Scientist: How does a binder hold a surface where nonpolar side chains, glycines and prolines lie beside charged groups? The site is on a bacterial group 1 truncated hemoglobin.

Target sequence: MAEQTLYERLGGTYGIGGAVDVLVDRLFANVSVNANEGVHAHHGDPANAPGYKFLVTAWTIEATGGPKCYPGQDMTKAHDQLAITSDQFDAVAFEIAATLNFLGVPGPEHREFMEIIESYRSQVVQA

The starting design is a 64-residue minibinder: GLTEKEVDKELDKYPNVPLVITRKTIVRIAFAKYQKGLISEKELKIYLKAFKKYVEKYKKEYEQ

This is the structural model for those sequences.
């Protein structure tokens, strides 16, 4: 049988959920991330945090090789409408990397996850 | 305030399939933070309300 998936190495649903809990809170507090007016408008109501955590957790589980749990079209449509620049993508990616460091994620898993994030740049960035 | 049994009762209304389990996990993490005094009961209730909203929204997806 093949080696463990990145999903398993990150601690499965609970490990990923815990990491996303920390990440989303840090993204909502990140001044550079919130400088984008479109992003800030989505983060402006703290009642939106649980929904973002649900969505990001589900996306991350599937992206890392876990079970299918991402509901259809919601995540893709949200990103298509944000008009993300490369600098804004960088700000989010830096926060993700910082969160992985804060949580003590080992080098191989950190690198593999950041490679997945980077692979989406061309699909997310509009300028 | 809200107890673990009360939270579990709400979560247990929904099946343990991957879509639902991911959302239960986030709520259970929020409950642990509430027990430690890191978030208020009002904040925890926001997670519970969001949980119900989203698992009901996608009921068609996981009952197939």
């Amino acid at each position: 049988m093949a080696e463990q998936t990145l999903y398993e190495r990150l601690g499965g649903t609970y490990g990923i959920g815990g990491a996303v809990d920390v990440l989303v809170d840090r993204l909502f507090a990140n001044v550079s991330v919130n400088a984008n007016e479109g992003v800030h408008a989505h983060h402006g109501d703290p009642a939106n945090a649980p929904g973002y955590k649900f969505l990001v957790t589900a996306w991350t589980i599937e992206a890392t090789g876990g079970p299918k749990c991402y509901p259809g079209q919601d995540m893709t449509k949200a990103h298509d409408q944000l008009a993300i620049t490369s600098d804004q993508f960088d700000a989010v990616a830096f926060e993700i990397a910082a969160t992985l460091n804060f949580l003590g994620v080992p080098g191989p898993e950190h690198r593999e996850f950041m490679e997945i994030i980077e692979s989406y740049r061309s699909q997310v960035v509009q300028a | 305030g809200l107890t673990e049994k009360e939270v579990d009762k709400e979560l247990d209304k929904y099946p343990n399939v991957p879509l639902v389990i991911t959302r239960k996990t986030i709520v259970r993490i929020a409950f642990a933070k509430y027990q430690k005094g890191l978030i208020s009961e009002k904040e925890l209730k926001i997670y519970l309300k969001a949980f119900k909203k989203y698992v009901e929204k996608y009921k068609k997806e996981y009952e197939q």

Colleague: It has to cover the nonpolar parts without leaving charges stranded. Every structure and outcome here is computed from modelled interfaces, not measured.

Scientist: Each round mutates the incumbent, the best binder so far. Are histidine in place of Lys33 and phenylalanine in place of Ala50 likely to harm binding?

Colleague: Yes, severely, and no reliable pose emerges. Lys33 forms salt bridges with the target's Asp21 and Asp25, which mostly neutral histidine would struggle to keep. Phenylalanine may also crowd the target's Pro50 and Phe54, where alanine fits.

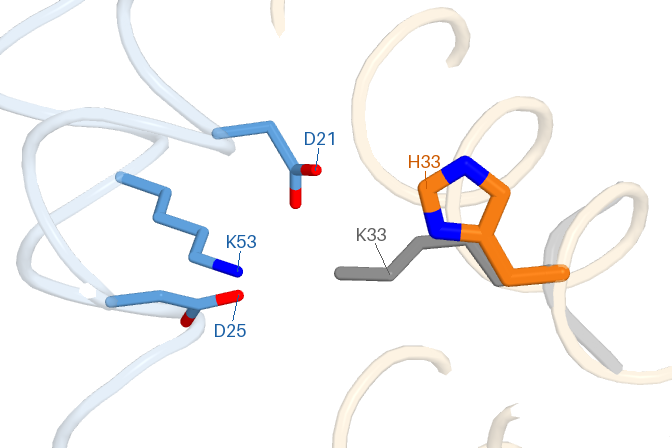
Histidine in place of Lys33 near Asp21, Asp25 and Lys53, with the old side chain gray, the new orange and target residues blue. The close-ups each come from a single predicted structure, whose polar contacts are dashed; the description keeps to bonds found in a majority of the models.

Scientist: How do threonine in place of Pro18 and tyrosine in place of Ile26 change binding?

Colleague: They are predicted to erode it badly, leaving the pose uncertain. Pro18 touches the target's Pro67. Ile26 nestles against the target's Gly17, Lys53 and Phe54, where a ring may not fit.

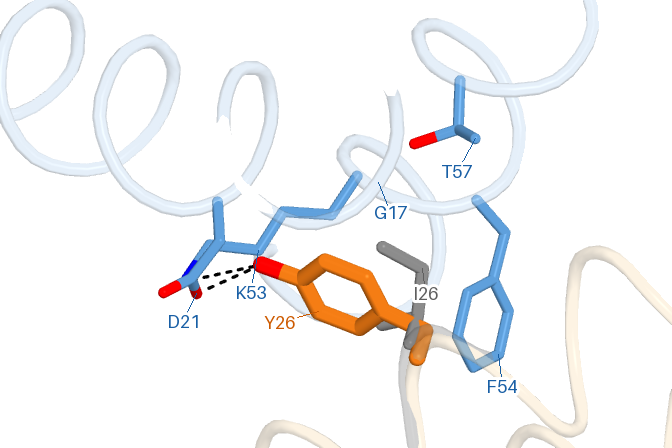
Tyrosine in place of Ile26, with target Gly17, Lys53 and Phe54.

Scientist: Which way does affinity shift with arginine in place of Ile26 and methionine in place of Ile46?

Colleague: Likely far downward, again without a dependable pose. Arginine would bring positive charge beside the target's Lys53, though methionine could also disturb packing on the target's Ala47 and Pro50.

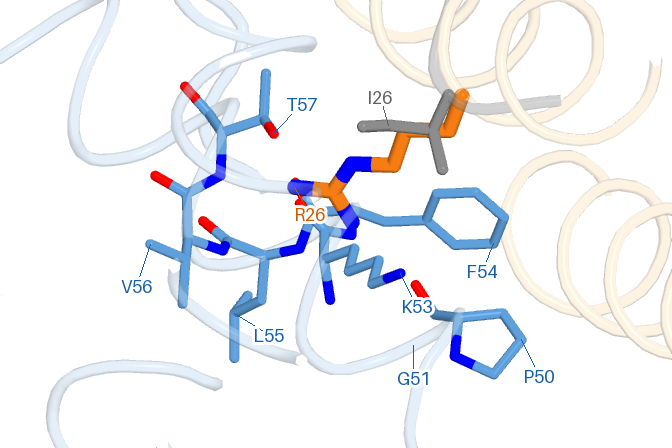
Arginine in place of Ile26, with target Lys53, Phe54 and Thr57.

Scientist: Could valine in place of Leu19 and glutamate in place of Ile46 cost some grip?

Colleague: Yes, the modelled grip loosens greatly. Residue 19 moves from the target's Pro71 to Cys69, while Glu46 keeps the target's Pro50 but loses Ala47. Shortening one nonpolar side chain and charging another could each hurt.

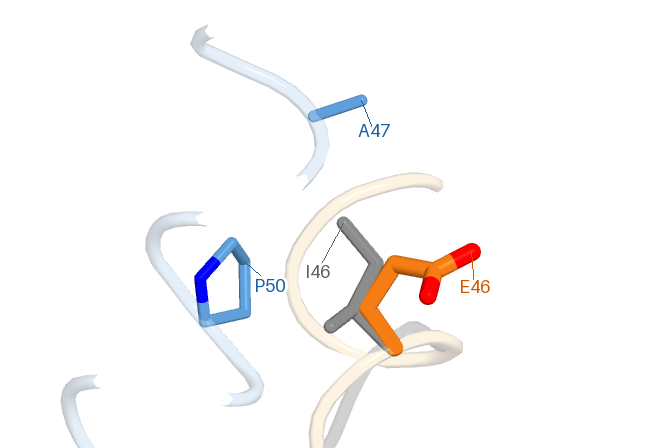
Glutamate in place of Ile46, with target Ala47 and Pro50.

Scientist: Is binding preserved, improved or reduced with serine in place of Val55 and phenylalanine in place of Glu61?

Colleague: Improved, by prediction, so this becomes the incumbent. Neither position touches the target steadily, before or after. The binder's Thr22 trades the target's Cys69 for Thr57 and Ala58, but the contacts don't clearly explain the gain.

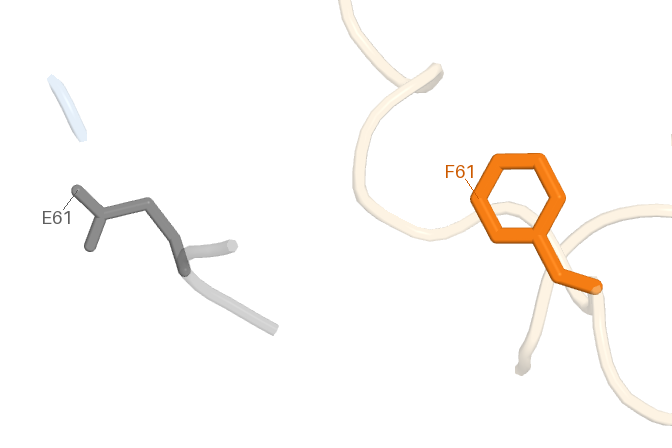
Phenylalanine in place of Glu61, with no target residue close enough to draw.

Scientist: Is tyrosine in place of Pro18 likely to be harmful?

Colleague: No, likely neutral, so the incumbent stays. Tyrosine rests on the target's Pro67 as proline does. The binder's Tyr54 and Tyr58 newly reach the target's Leu55, without evident benefit.

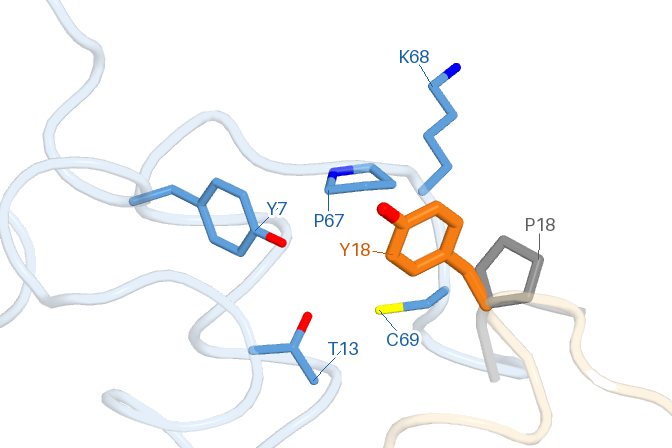
Tyrosine in place of Pro18, with target Tyr7, Thr13 and Pro67.

Scientist: What do arginine in place of Ile29 and phenylalanine in place of Tyr47 do to binding?

Colleague: They are expected to erode it sharply, and the pose becomes unreliable. Ile29 lies across the target's Tyr14, Gly17 and Asp21, perhaps too snugly for arginine. Phenylalanine lacks the hydroxyl for Tyr47's hydrogen bond to the target's Lys53.

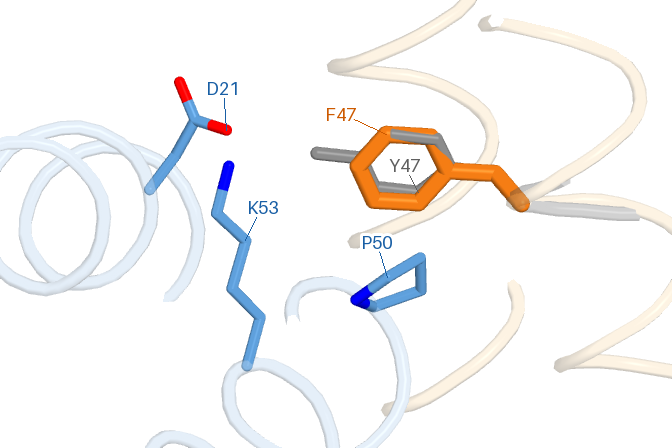
Phenylalanine in place of Tyr47, with target Asp21, Pro50 and Lys53.

Scientist: Where does affinity go with tyrosine in place of Pro18 and phenylalanine in place of Arg23?

Colleague: Likely upward, and both mutations carry forward. The positions keep their target partners, Pro67 and Phe54 respectively. Since Tyr18 alone is neutral, Phe23 seems to make the difference, plausibly because an aromatic ring suits the target's Phe54 better than a charged chain does.

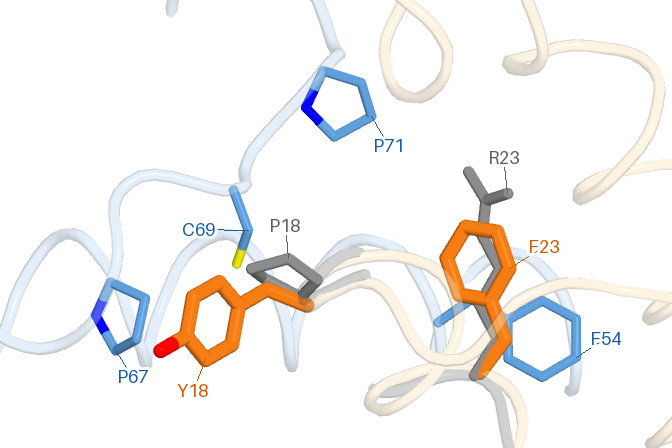
Tyrosine in place of Pro18 and phenylalanine in place of Arg23, with target Phe54 and Pro67.

Scientist: Could alanine in place of Ile46 and glutamate in place of Phe61 cost some grip?

Colleague: Yes, much of the predicted grip goes. In the current incumbent, Phe61 lies on the target's Cys69, Tyr70 and Pro71, a loop that glutamate fails to hold. Ala46 only grazes the target's Pro50.

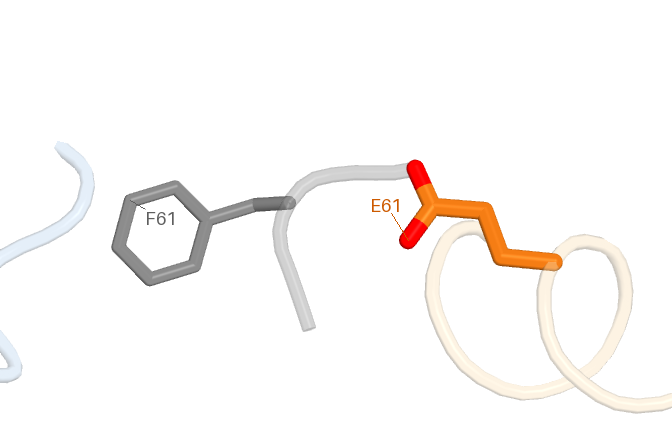
Glutamate in place of Phe61, with no target residue within drawing range.

Scientist: Is binding preserved, improved or reduced with glutamine in place of Tyr58 and tyrosine in place of Phe61?

Colleague: Greatly reduced in the prediction. Gln58 lets go of the target's Leu55 and Pro71, and Tyr61 merely brushes that proline. The binder's Leu19 loses it too, suggesting that added polarity unsettles this nonpolar cluster.

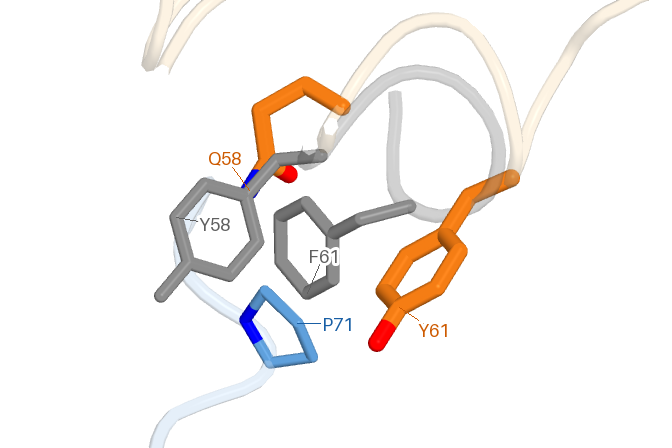
Glutamine in place of Tyr58 and tyrosine in place of Phe61, with target Pro71.

Scientist: Are tryptophan in place of Tyr47 and histidine in place of Tyr54 likely to be harmful?

Colleague: Yes, likely very harmful. Trp47 reaches the target's Phe54 but gives up the hydrogen bond to Lys53, while the smaller His54 loses the target's Gly51. Either loss might outweigh the added packing.

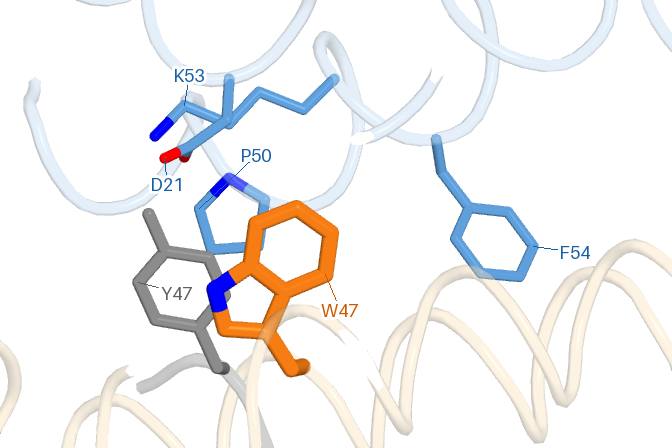
Tryptophan in place of Tyr47, with target Pro50, Lys53 and Phe54.

Scientist: How does asparagine in place of Ile46 change binding?

Colleague: It leaves predicted binding about as is, and the incumbent stands. Asparagine loses the target's Ala47 and hardly meets Pro50, so that packing looks dispensable. This casts suspicion on the mutations accompanying earlier changes here, though glutamate's charge could carry its own cost.

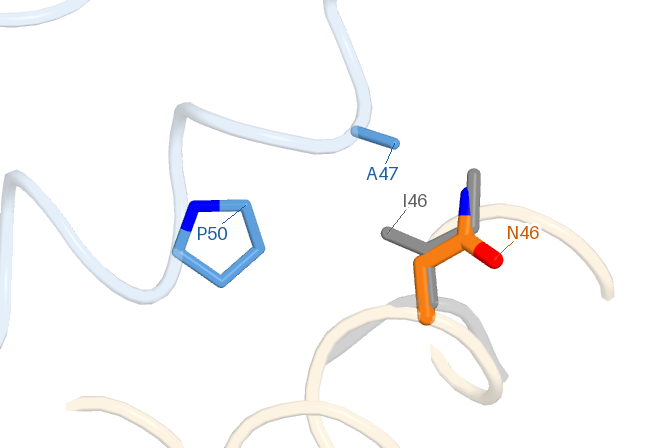
Asparagine in place of Ile46, with target Ala47 and Pro50.

Scientist: Which way does affinity move with serine in place of Ile29 and phenylalanine in place of Tyr58?

Colleague: Likely steeply downward. Ser29 hydrogen-bonds to the target's Asp21 but no longer covers Tyr14 and Gly17. Phe58 retains the target's Leu55 and Pro71, so lost packing at position 29 is the likelier cause.

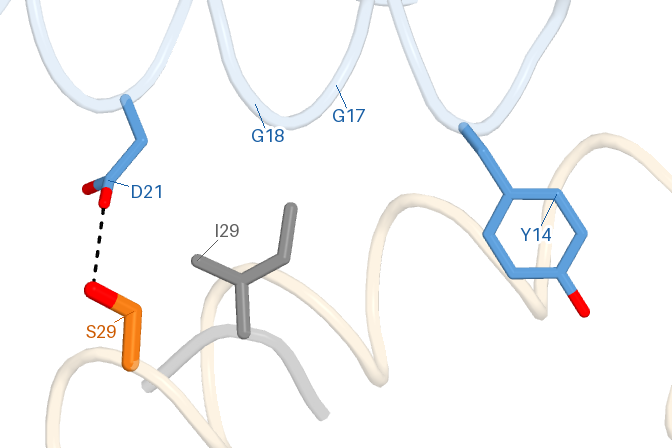
Serine in place of Ile29, with target Tyr14, Gly17 and Asp21.

Scientist: Could proline in place of Tyr18 and glutamate in place of Phe61 loosen the grip?

Colleague: Yes, drastically in the model, with no trustworthy pose. The mutations remove the aromatic rings lying on the target's Pro67 and on Cys69 through Pro71. Earlier designs manage with both starting residues, so the contacts don't fully explain this.

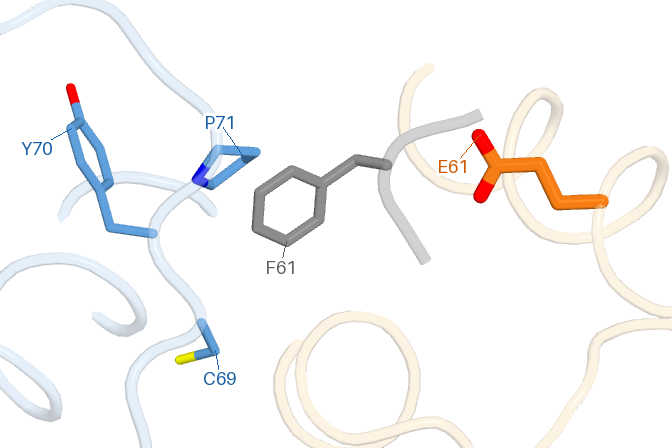
Glutamate in place of Phe61, with target Cys69, Tyr70 and Pro71.

Scientist: Is binding preserved, improved or reduced with valine in place of Thr22?

Colleague: Predicted to improve, giving a new incumbent. Valine keeps the target's Thr57 and Ile61 while losing Ala58, and the binder's Tyr18 gains the target's Thr13. Swapping a hydroxyl for a methyl preserves the shape and probably makes burial cheaper.

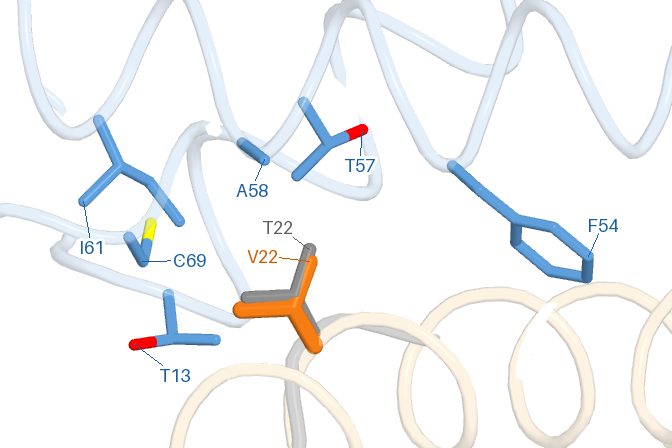
Valine in place of Thr22, with target Thr57, Ala58 and Ile61.

Scientist: Are tyrosine in place of Phe23 and phenylalanine in place of Tyr54 likely to be harmful?

Colleague: Yes, likely harmful. Both rings keep their partners, including the target's Phe54, though the binder's Ile26 slips off the target's Lys53. The contacts don't reveal which hydroxyl change matters.

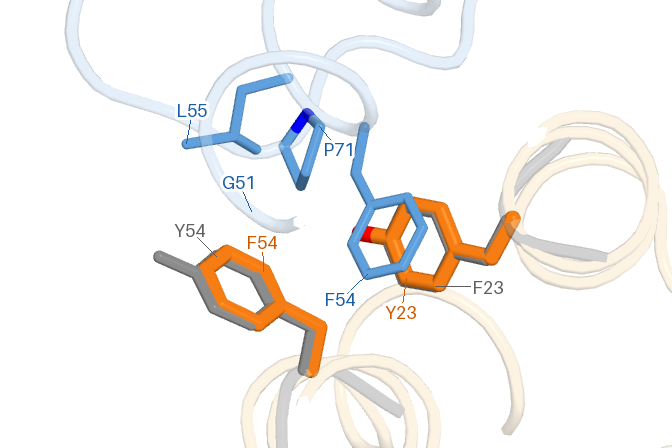
Tyrosine in place of Phe23 and phenylalanine in place of Tyr54, with target Gly51, Phe54 and Leu55.

Scientist: On this incumbent, how do alanine in place of Ile46 and glutamate in place of Phe61 change binding?

Colleague: They again erode predicted binding heavily. Ala46 scarcely reaches the target's Pro50, and Glu61 leaves the loop around the target's Tyr70. Given the tolerance for asparagine at position 46, losing Phe61 is the stronger suspect.

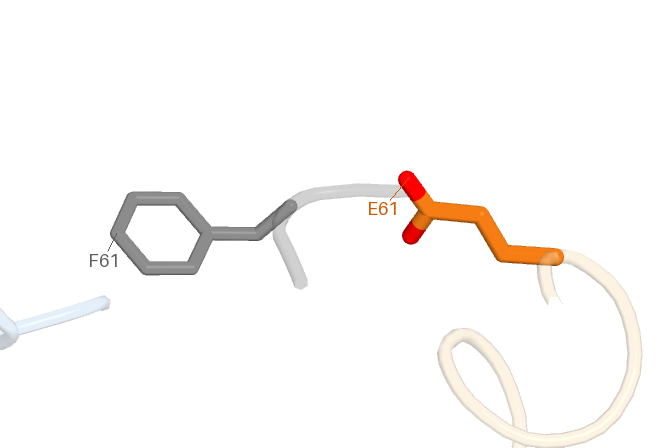
Glutamate in place of Phe61, with no target residue near enough to show.

Scientist: Which design comes out best overall?

Colleague: The one carrying Tyr18, Val22, Phe23, Ser55 and Phe61. It is predicted to bind far better than the start, with a confidently modelled interface where Tyr18 also hydrogen-bonds to the target's Tyr7 and Thr13.

Final sequence: GLTEKEVDKELDKYPNVYLVIVFKTIVRIAFAKYQKGLISEKELKIYLKAFKKYSEKYKKFYEQ

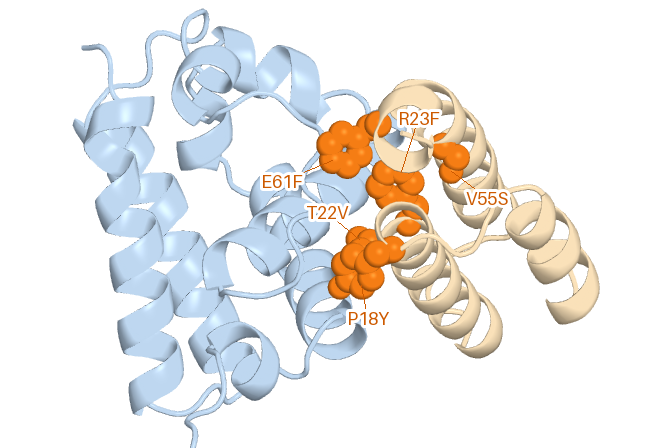
The final complex, target pale blue and binder pale orange, with side chains that differ from the start as orange spheres.

Scientist: So what does this target want from a binder?

Colleague: The predictions favor nonpolar packing from the binder's second and third helices. The clearest gains come from Val22 against the target's Thr57 and Ile61, and from Phe23, alongside Tyr18, covering the target's Phe54.

Paired mutations give less certain support for the rest. Keep branched Ile26 and Ile29 over the target's Gly17, small Ala50 beside its Pro50, and aromatic Tyr54, Tyr58 and Phe61 along its Leu55 and Pro71. Retain Lys33 for the target's aspartates and Tyr47's hydroxyl for its Lys53.

Binder position 46 tolerates asparagine, but the predictions argue against bulk or charge at 26, arginine or serine at 29, and polar replacements for Phe61.